A lone arginine on one helix marked the middle of the site, with a hydrophobic patch on one side and a tryptophan-bearing loop on the other. The target was an XkdX family protein from Lachnospiraceae, possibly one domain of it, and the binder was an antibody Fv. All structures and binding outcomes here were computed predictions, and none was measured.

Target: MGKATQHSKNFAKVKTFYRMGLWSEIRVRNAVTHPTGKPWITPEEYQEITGQPYNAANNKKQASEE

Starting design: VH: EVQLQQSGAELVRPGASVKLSCTASGFTLTSYLIHWVKQRPEQGLEWIGRIYPKIGDTRYAPKFQDKATITADTSSNTAYLQLSSLTSEDTAVYYCTRFPFDRPNDPAYWGQGTTLTVSS VL: DIQMTQTTSSLSASLGDRVTISCRASQDTPNDLNWYQQKPDGTVKLLIYYEDNLQSGVPSRFSGSGSGTDYSLTISNLEQEDIATYFCQQDDPFTSTFGGGTKVEIK

Structure prediction before any mutation:
């Protein structure tokens, strides 16, 4: 049996970018919402990669506070 | 204020090499990807490659793999683009740039461009 | 490698017009789709990041949108200062590709 976990097509790529320090948590969060209609990862995958709860309310709040 | 300040115009002969510089102020070079972009007269923007100075990782577009070498000196907060075996096709403006990284916190910045003229 | 195609290299429009510039990705779903403005003096400025986010300080007449592999930059009310060349860009930490550019001129 292979691994039981099925991840999004781009999960491994996003995890690599995060672990290399190339994407921060903010950029990983953008991959949950973009591209429109076909985001790269899920909220659950965000948490798996970053260790932080997703909390969709932070998307708008972080953008506006800049 | 964040700035990318590039070295001055170069006039060189075919077959020579040149090393262009890009000095960052207002941010620490090691924290970002630094990209180089070529624009020939009346042409579009071409991505050459980039360096991640924190770990020395470089990536190049296939077209530039054997033409360009990107380096950085973290002590002077400066990135470099070396171009070898120059031909007339290398006559262009060369930009160093920091693409959007973690919007909204890290906007894009572009250097002013360095004009390279390769002429016999 | 994702190729970015702007099939329209130049377009003419009148002041006040709505202008739409198109960009197509060769593959699905580039994550970082950005739009840049290059003025005639060579100055390059980010307009739109991550498909549809307006960069701070950019006039609200600029907007971005996307669907599948097709992306657009729209200027809702063309002004004199918008005469420039517009480039789309896909970007990720390993590679980047620019579209060929679309020059906007006054009719």
């Amino acid at each position: 049996m292979g691994k039981a976990t099925q991840h999004s097509k781009n999960f491994a790529k996003v995890k690599t970018f995060y672990r290399m320090g190339l994407w921060s948590e903010i950029r990983v969060r953008n991959a949950v919402t973009h591209p429109t209609g076909k985001p790269w990862i899920t909220p659950e995958e965000y948490q798996e990669i970053t260790g932080q709860p997703y909390n969709a309310a932070n998307n708008k709040k972080q953008a506006s506070e800049e | 204020e964040v700035q990318l300040q590039q070295s001055g115009a170069e006039l060189v002969r075919p077959g020579a090499s040149v090393k262009l510089s890009c000095t960052a102020s207002g941010f620490t070079l090691t924290s970002y990807l630094i990209h180089w972009v070529k624009q020939r007269p009346e042409q579009g923007l071409e991505w050459i490659g980039r360096i991640y100075p924190k770990i020395g990782d470089t990536r190049y577009a296939p077209k530039f793999q054997d033409k360009a070498t990107i380096t950085a000196d973290t002590s002077s907060n400066t990135a470099y683009l070396q171009l070898s075996s120059l031909t007339s096709e290398d006559t262009a403006v060369y930009y160093c740039t920091r693409f959007p990284f973690d919007r909204p916190n890290d906007p894009a910045y572009w250097g002013q461009g360095t004009t390279l003229t390769v002429s016999s | 490698d994702i190729q970015m195609t702007q099939t329209t290299s130049s377009l003419s429009a009148s002041l006040g017009d709505r202008v739409t510039i198109s960009c197509r990705a060769s593959q699905d779903t580039p994550n970082d789709l950005n739009w840049y403005q290059q003025k005639p003096d060579g100055t390059v400025k980010l307009l739109i990041y991550y498909e549809d986010n307006l960069q701070s300080g950019v006039p609200s007449r600029f907007s971005g949108s996307g669907s599948g592999t097709d992306y657009s930059l729209t200027i809702s009310n063309l002004e004199q200062e918008d005469i420039a060349t517009y480039f789309c860009q896909q970007d990720d930490p390993f590679t980047s590709t620019f579209g060929g550019g679309t020059k906007v001129e006054i009719k």

Numbering runs sequentially along each chain. H: and L: mark the binder's heavy and light chains, and target residues have no prefix. At the start, L:D32 and L:Y50 engaged the arginine, R27, while CDR-L3 covered the patch around F17 and CDR-L1 lay along the W40 loop. Each step mutated the baseline, the best design up to that point.

## Step 1: L:T29S/L:N31S

The L:T29S/L:N31S variant was predicted to bind better and became the baseline. In CDR-L1, L:T29 had touched P35 and W40, whereas serine hydrogen-bonded to K13. L:S31 gave up asparagine's bond to the H34 backbone, and L:P30 settled against N10, K13 and V14. Smaller side chains may have let the loop reseat, though neither mutation was tested alone.

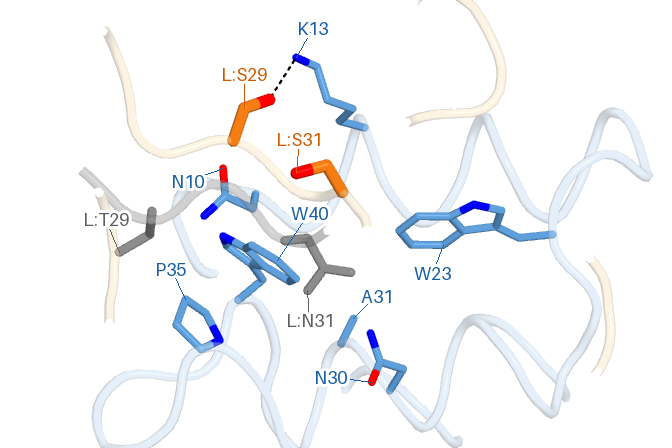
L:T29S/L:N31S near K13, W23, P35 and W40, with old side chains gray, new ones orange and target residues blue. The close-ups each come from a single predicted structure, whose polar contacts are dashed; the text follows the consensus of the predictions, so the two can differ.

## Step 2: L:E51Y/L:D92L

Introducing L:E51Y/L:D92L conserved the predicted affinity, and the baseline stayed. In CDR-L2, tyrosine exchanged glutamate's faint loop contacts for a hydrogen bond to N30. In CDR-L3, leucine met W23 and W40 where aspartate had met F17. The binder moved and CDR-L1 left K13, so gains and losses may have cancelled.

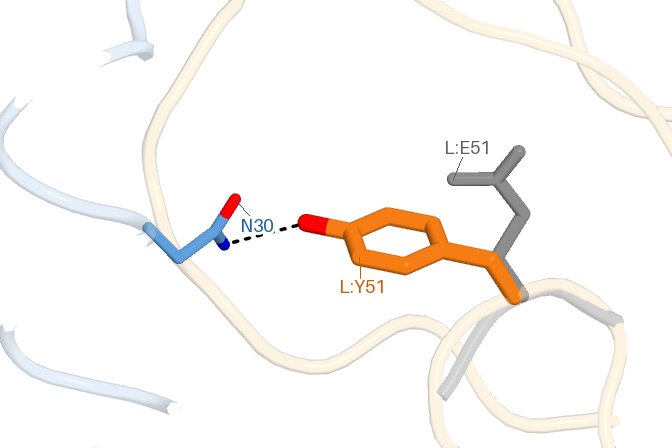
L:E51Y beside N30, with the old binder overlaid on the new pose.

## Step 3: L:D28L/L:P30V

The predicted effect of L:D28L/L:P30V was weaker binding. L:L28 still touched W40 but could not make aspartate's hydrogen bond to it, while L:V30 kept proline's neighbours. The cost may have come from that missing bond or from a less rigid CDR-L1.

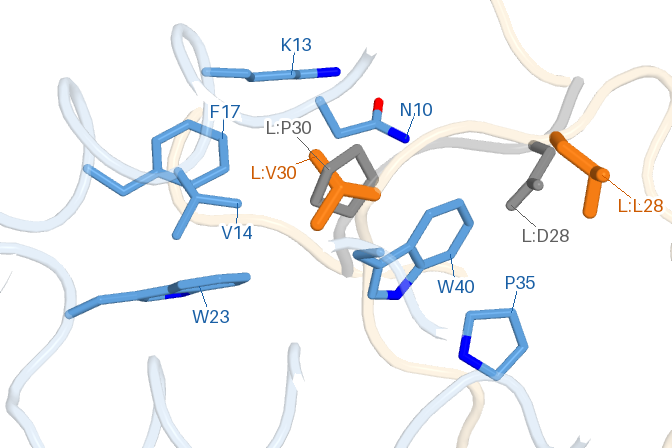
L:D28L/L:P30V among N10, K13, V14, W23 and W40.

## Step 4: L:S31L/L:Y50H

In the model, L:S31L/L:Y50H left affinity lower. L:Y50 had lain against R27 and hydrogen-bonded to it, but the shorter histidine only grazed N30 and K61. Leucine, like serine before it, made little contact, and the binder changed position. Losing tyrosine's hold on R27 was a plausible cause.

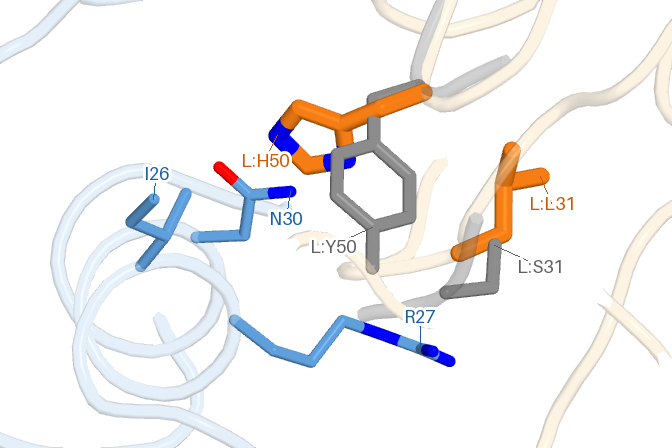
L:S31L/L:Y50H near I26, R27 and N30, with the old binder overlaid on the new pose.

## Step 5: H:R59K/H:D102G

After H:R59K/H:D102G, the predicted affinity was lower. In CDR-H2, lysine lost arginine's marginal contact with M20. In CDR-H3, glycine removed the carboxylate that had hydrogen-bonded to S24, probably the larger loss. The Fv shifted, and new heavy-chain contacts with M20 and L22 did not compensate.

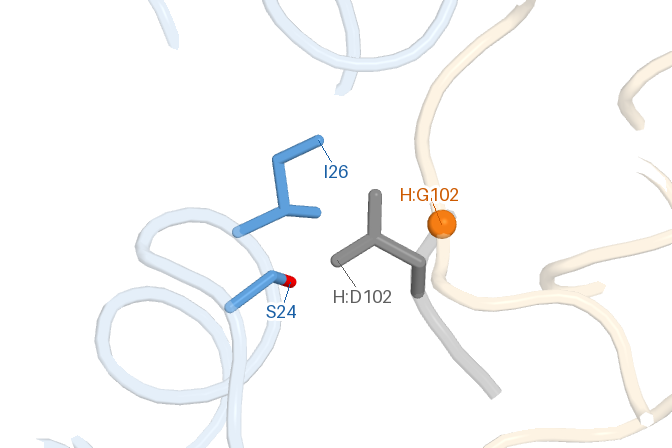
H:D102G near S24 and I26.

## Step 6: L:D32P/L:F94K

The L:D32P/L:F94K variant was computed to bind far less strongly than the baseline, and no reliable complex emerged. L:D32 had formed a salt bridge with R27, which proline cannot do. L:F94 had covered T16, F17, M20 and L22, a largely nonpolar surface ill suited to lysine. Either loss might have sufficed.

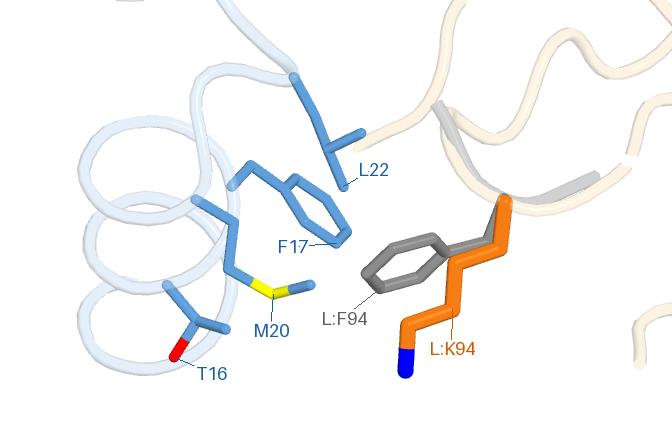
L:F94K at T16, F17, M20 and L22.

## Step 7: H:D102G/L:S29T

The H:D102G/L:S29T variant was predicted to bind far worse and could not be placed with confidence. The replaced residues had hydrogen-bonded to S24 and K13, respectively. Threonine had been compatible with the starting complex, so disturbing both sites together may have been the difficulty.

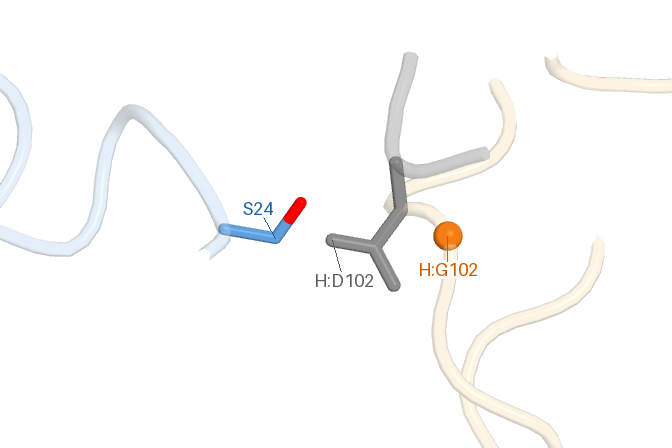
H:D102G beside S24.

## Step 8: L:S29D

Introduced alone, L:S29D improved the predicted affinity and was carried forward. In place of serine's bond to K13, aspartate formed a salt bridge with K9 and a hydrogen bond to N10, while its backbone bonded to W40. L:D28 also paired with K38, although L:P30 lost contacts. A small acidic residue appeared to suit these lysine-rich surroundings.

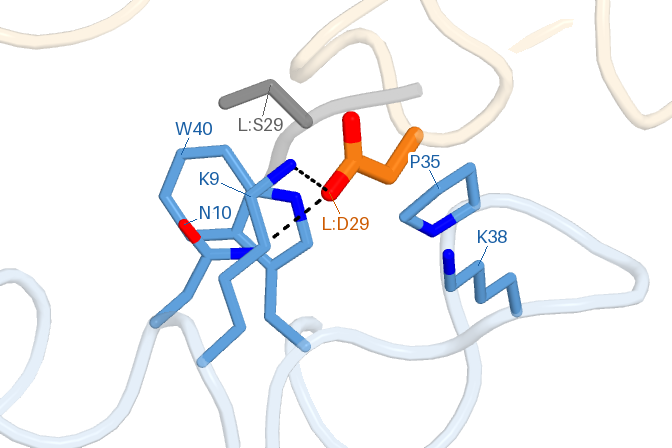
L:S29D near K9, N10, K38 and W40, with the old binder overlaid on the new pose.

## Step 9: H:Y52Q/H:D57N

The expected effect of H:Y52Q/H:D57N was much weaker binding. In CDR-H2, H:Y52 had rested on L22 and hydrogen-bonded to the G21 backbone, whereas glutamine only brushed them. Asparagine lost aspartate's slight contact with M20, and the binder moved. The missing aromatic ring was the likelier cause.

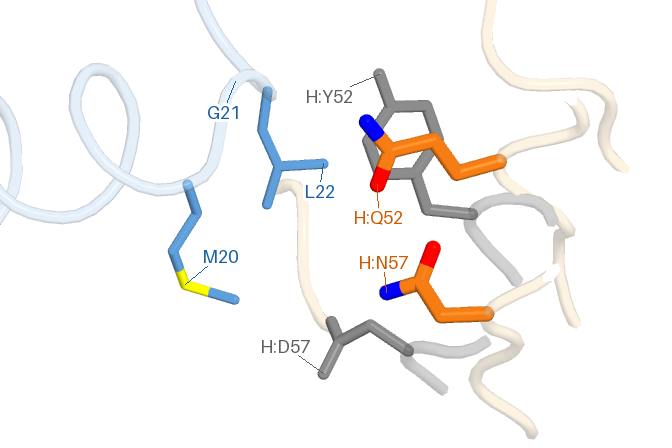
H:Y52Q/H:D57N near M20, G21 and L22.

## Step 10: L:N53E

It seemed from the model that L:N53E left affinity lower. The CDR-L2 asparagine had made no lasting contact, and glutamate reached H34 with a hydrogen bond. However, L:E51 lost H34 and L:D29 lost its backbone bond to W40. The new bond may have come at its neighbours' expense.

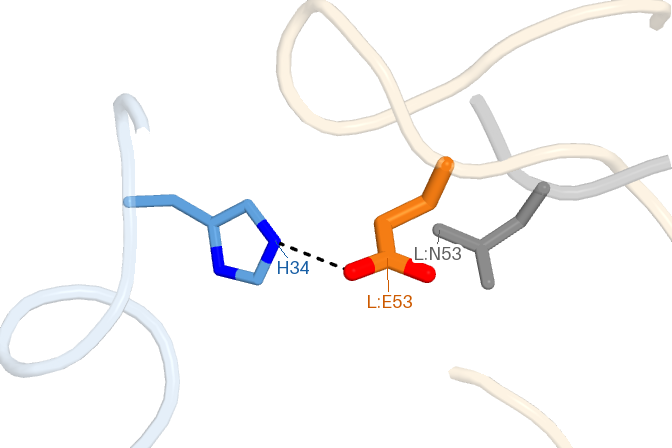
L:N53E beside H34.

## Step 11: H:P104Q

After H:P104Q, the predicted affinity was about the same, and the baseline stood. The CDR-H3 proline had skimmed I26, while glutamine leaned on A63 near the target's C-terminus. Neither contact appeared to matter much.

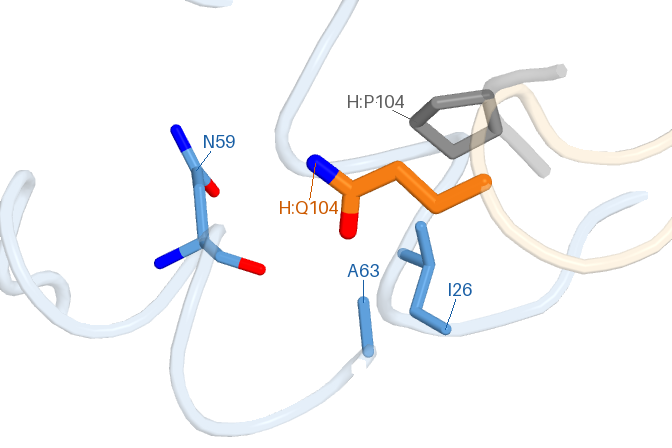
H:P104Q near I26, N59 and A63.

## Step 12: L:D29F

The L:D29F variant was computed to bind much less strongly than the baseline. Phenylalanine lost aspartate's links to K9, N10 and W40 and merely grazed the tryptophan. The salt bridge from L:D28 to K38 also disappeared. A bulky nonpolar ring seemed a poor match for this polar edge.

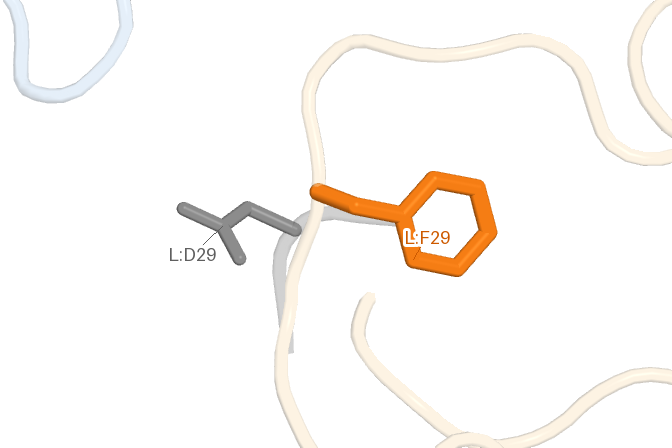
L:D29F, with the old binder overlaid on the new pose and no target residue close enough to draw.

## Step 13: H:D57Y/H:D102W

The H:D57Y/H:D102W variant was predicted to bind far worse, with no dependable pose. H:D57 had hardly reached M20, but H:D102 had hydrogen-bonded to both the side chain and backbone of S24. Tryptophan could not reproduce that carboxylate chemistry and may have crowded the site, though tyrosine's share was unknown.

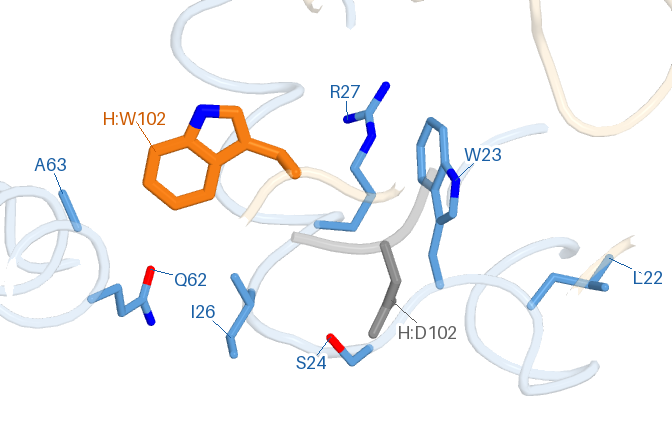
H:D102W near W23, S24, I26 and R27, with the variant overlaid on the earlier pose.

## Step 14: H:P104N/L:P93V

Introducing H:P104N/L:P93V severely compromised the predicted affinity. H:N104 was as peripheral as the proline, grazing Q62 instead of I26. L:P93 had nestled among F17, L22 and W23, but valine lost L22, and CDR-L1 contacts loosened. Since H:P104 had tolerated glutamine, suspicion fell on the CDR-L3 mutation.

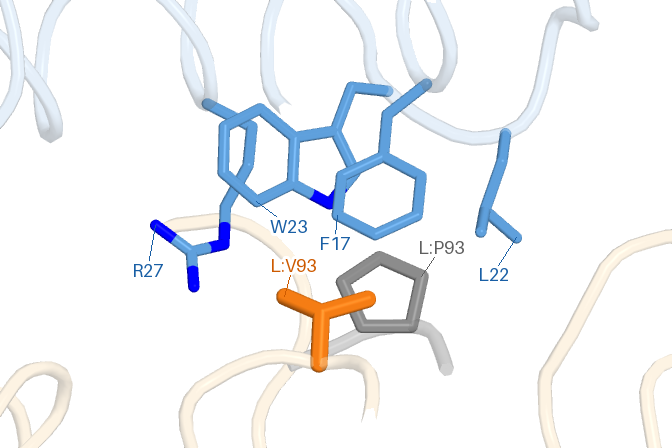
L:P93V among F17, L22, W23 and R27.

## Step 15: H:F101W/H:D102H

The computed effect of H:F101W/H:D102H was far weaker binding. In CDR-H3, tryptophan pressed on L22, which phenylalanine had only skirted. Histidine lay against W23, S24 and R27 without aspartate's hydrogen bonds, and L:D29 let go of N10 and W40. Extra bulk apparently did not replace those polar contacts.

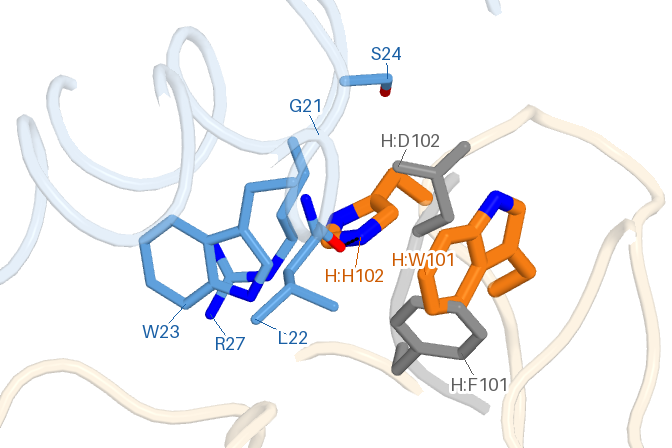
H:F101W/H:D102H near L22, W23, S24 and R27.

## Step 16: H:P100R/L:D28T

In the model, H:P100R/L:D28T left affinity higher, and this variant became the baseline. Neither new residue held a steady target contact, and threonine gave up aspartate's salt bridge with K38. H:D102 traded a bond to S24 for contact with R27 and a bond to N30, while L:D29 moved from K9 and N10 to P35. The benefit may have been indirect, through loop shape, and could not be assigned to either mutation.

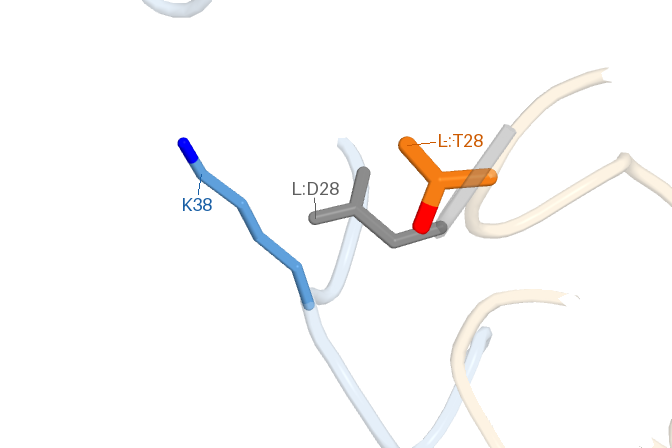
L:D28T near K38.

## Step 17: L:P93L

After L:P93L, the predicted affinity was far lower. Leucine touched W23 and R27, abandoning proline's contacts with F17 and L22, and L:S31 lost its hydrogen bond to R27. Together with the valine result, this suggested that proline's compact ring both fitted the patch and shaped CDR-L3.

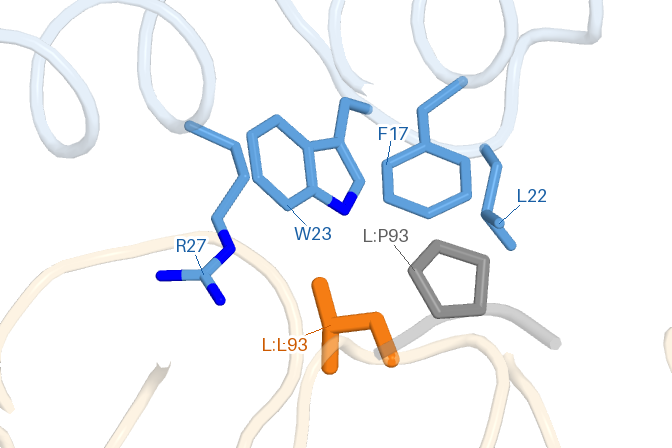
L:P93L among F17, L22, W23 and R27.

## Step 18: L:P30Y

The L:P30Y variant was computed to bind much less strongly than the baseline. Proline had only brushed P35 and W40, and tyrosine gained a backbone hydrogen bond to W40. Yet L:D29 swung from P35 and K38 back to K9 and N10, and H:D102 lost N30. As with valine earlier, removing this proline may have unsettled CDR-L1.

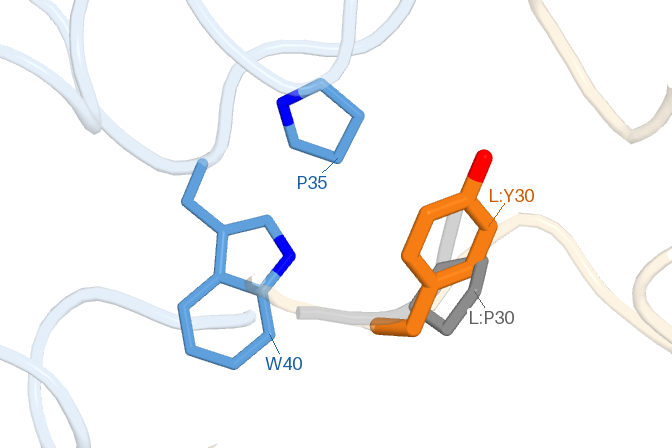
L:P30Y near P35 and W40.

## What the predictions favored

The best design came from step 16 and differed from the start by H:P100R/L:D28T/L:T29D/L:N31S. It was predicted to bind far better than the starting design, with moderate confidence in the modelled interface.

Final design: VH: EVQLQQSGAELVRPGASVKLSCTASGFTLTSYLIHWVKQRPEQGLEWIGRIYPKIGDTRYAPKFQDKATITADTSSNTAYLQLSSLTSEDTAVYYCTRFRFDRPNDPAYWGQGTTLTVSS VL: DIQMTQTTSSLSASLGDRVTISCRASQTDPSDLNWYQQKPDGTVKLLIYYEDNLQSGVPSRFSGSGSGTDYSLTISNLEQEDIATYFCQQDDPFTSTFGGGTKVEIK

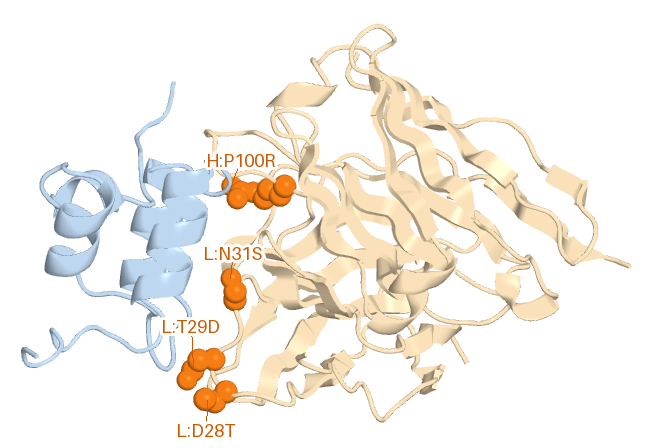
The final complex, with the target pale blue, the binder pale orange and the mutated side chains as orange spheres.

The predictions favored nonpolar cover for the target's F17, M20, L22 and W23, supplied by proline at L:93, aromatic rings at L:94 and H:52, and leucine at H:33. R27 was served by an aspartate at L:32, a tyrosine at L:50 and a serine at L:31. Aspartate was preferred at H:102, between S24 and N30, and at L:29, along the loop from P35 to W40. Several of these preferences rested on paired mutations or on contacts alone.

The predictions disfavored replacing the prolines at L:30 and L:93, putting glycine or an aromatic residue at H:102, and placing a bulky nonpolar group at L:29. Glutamate at L:53 also lowered the computed affinity despite its new hydrogen bond, so an added contact was best judged by what its neighbours kept.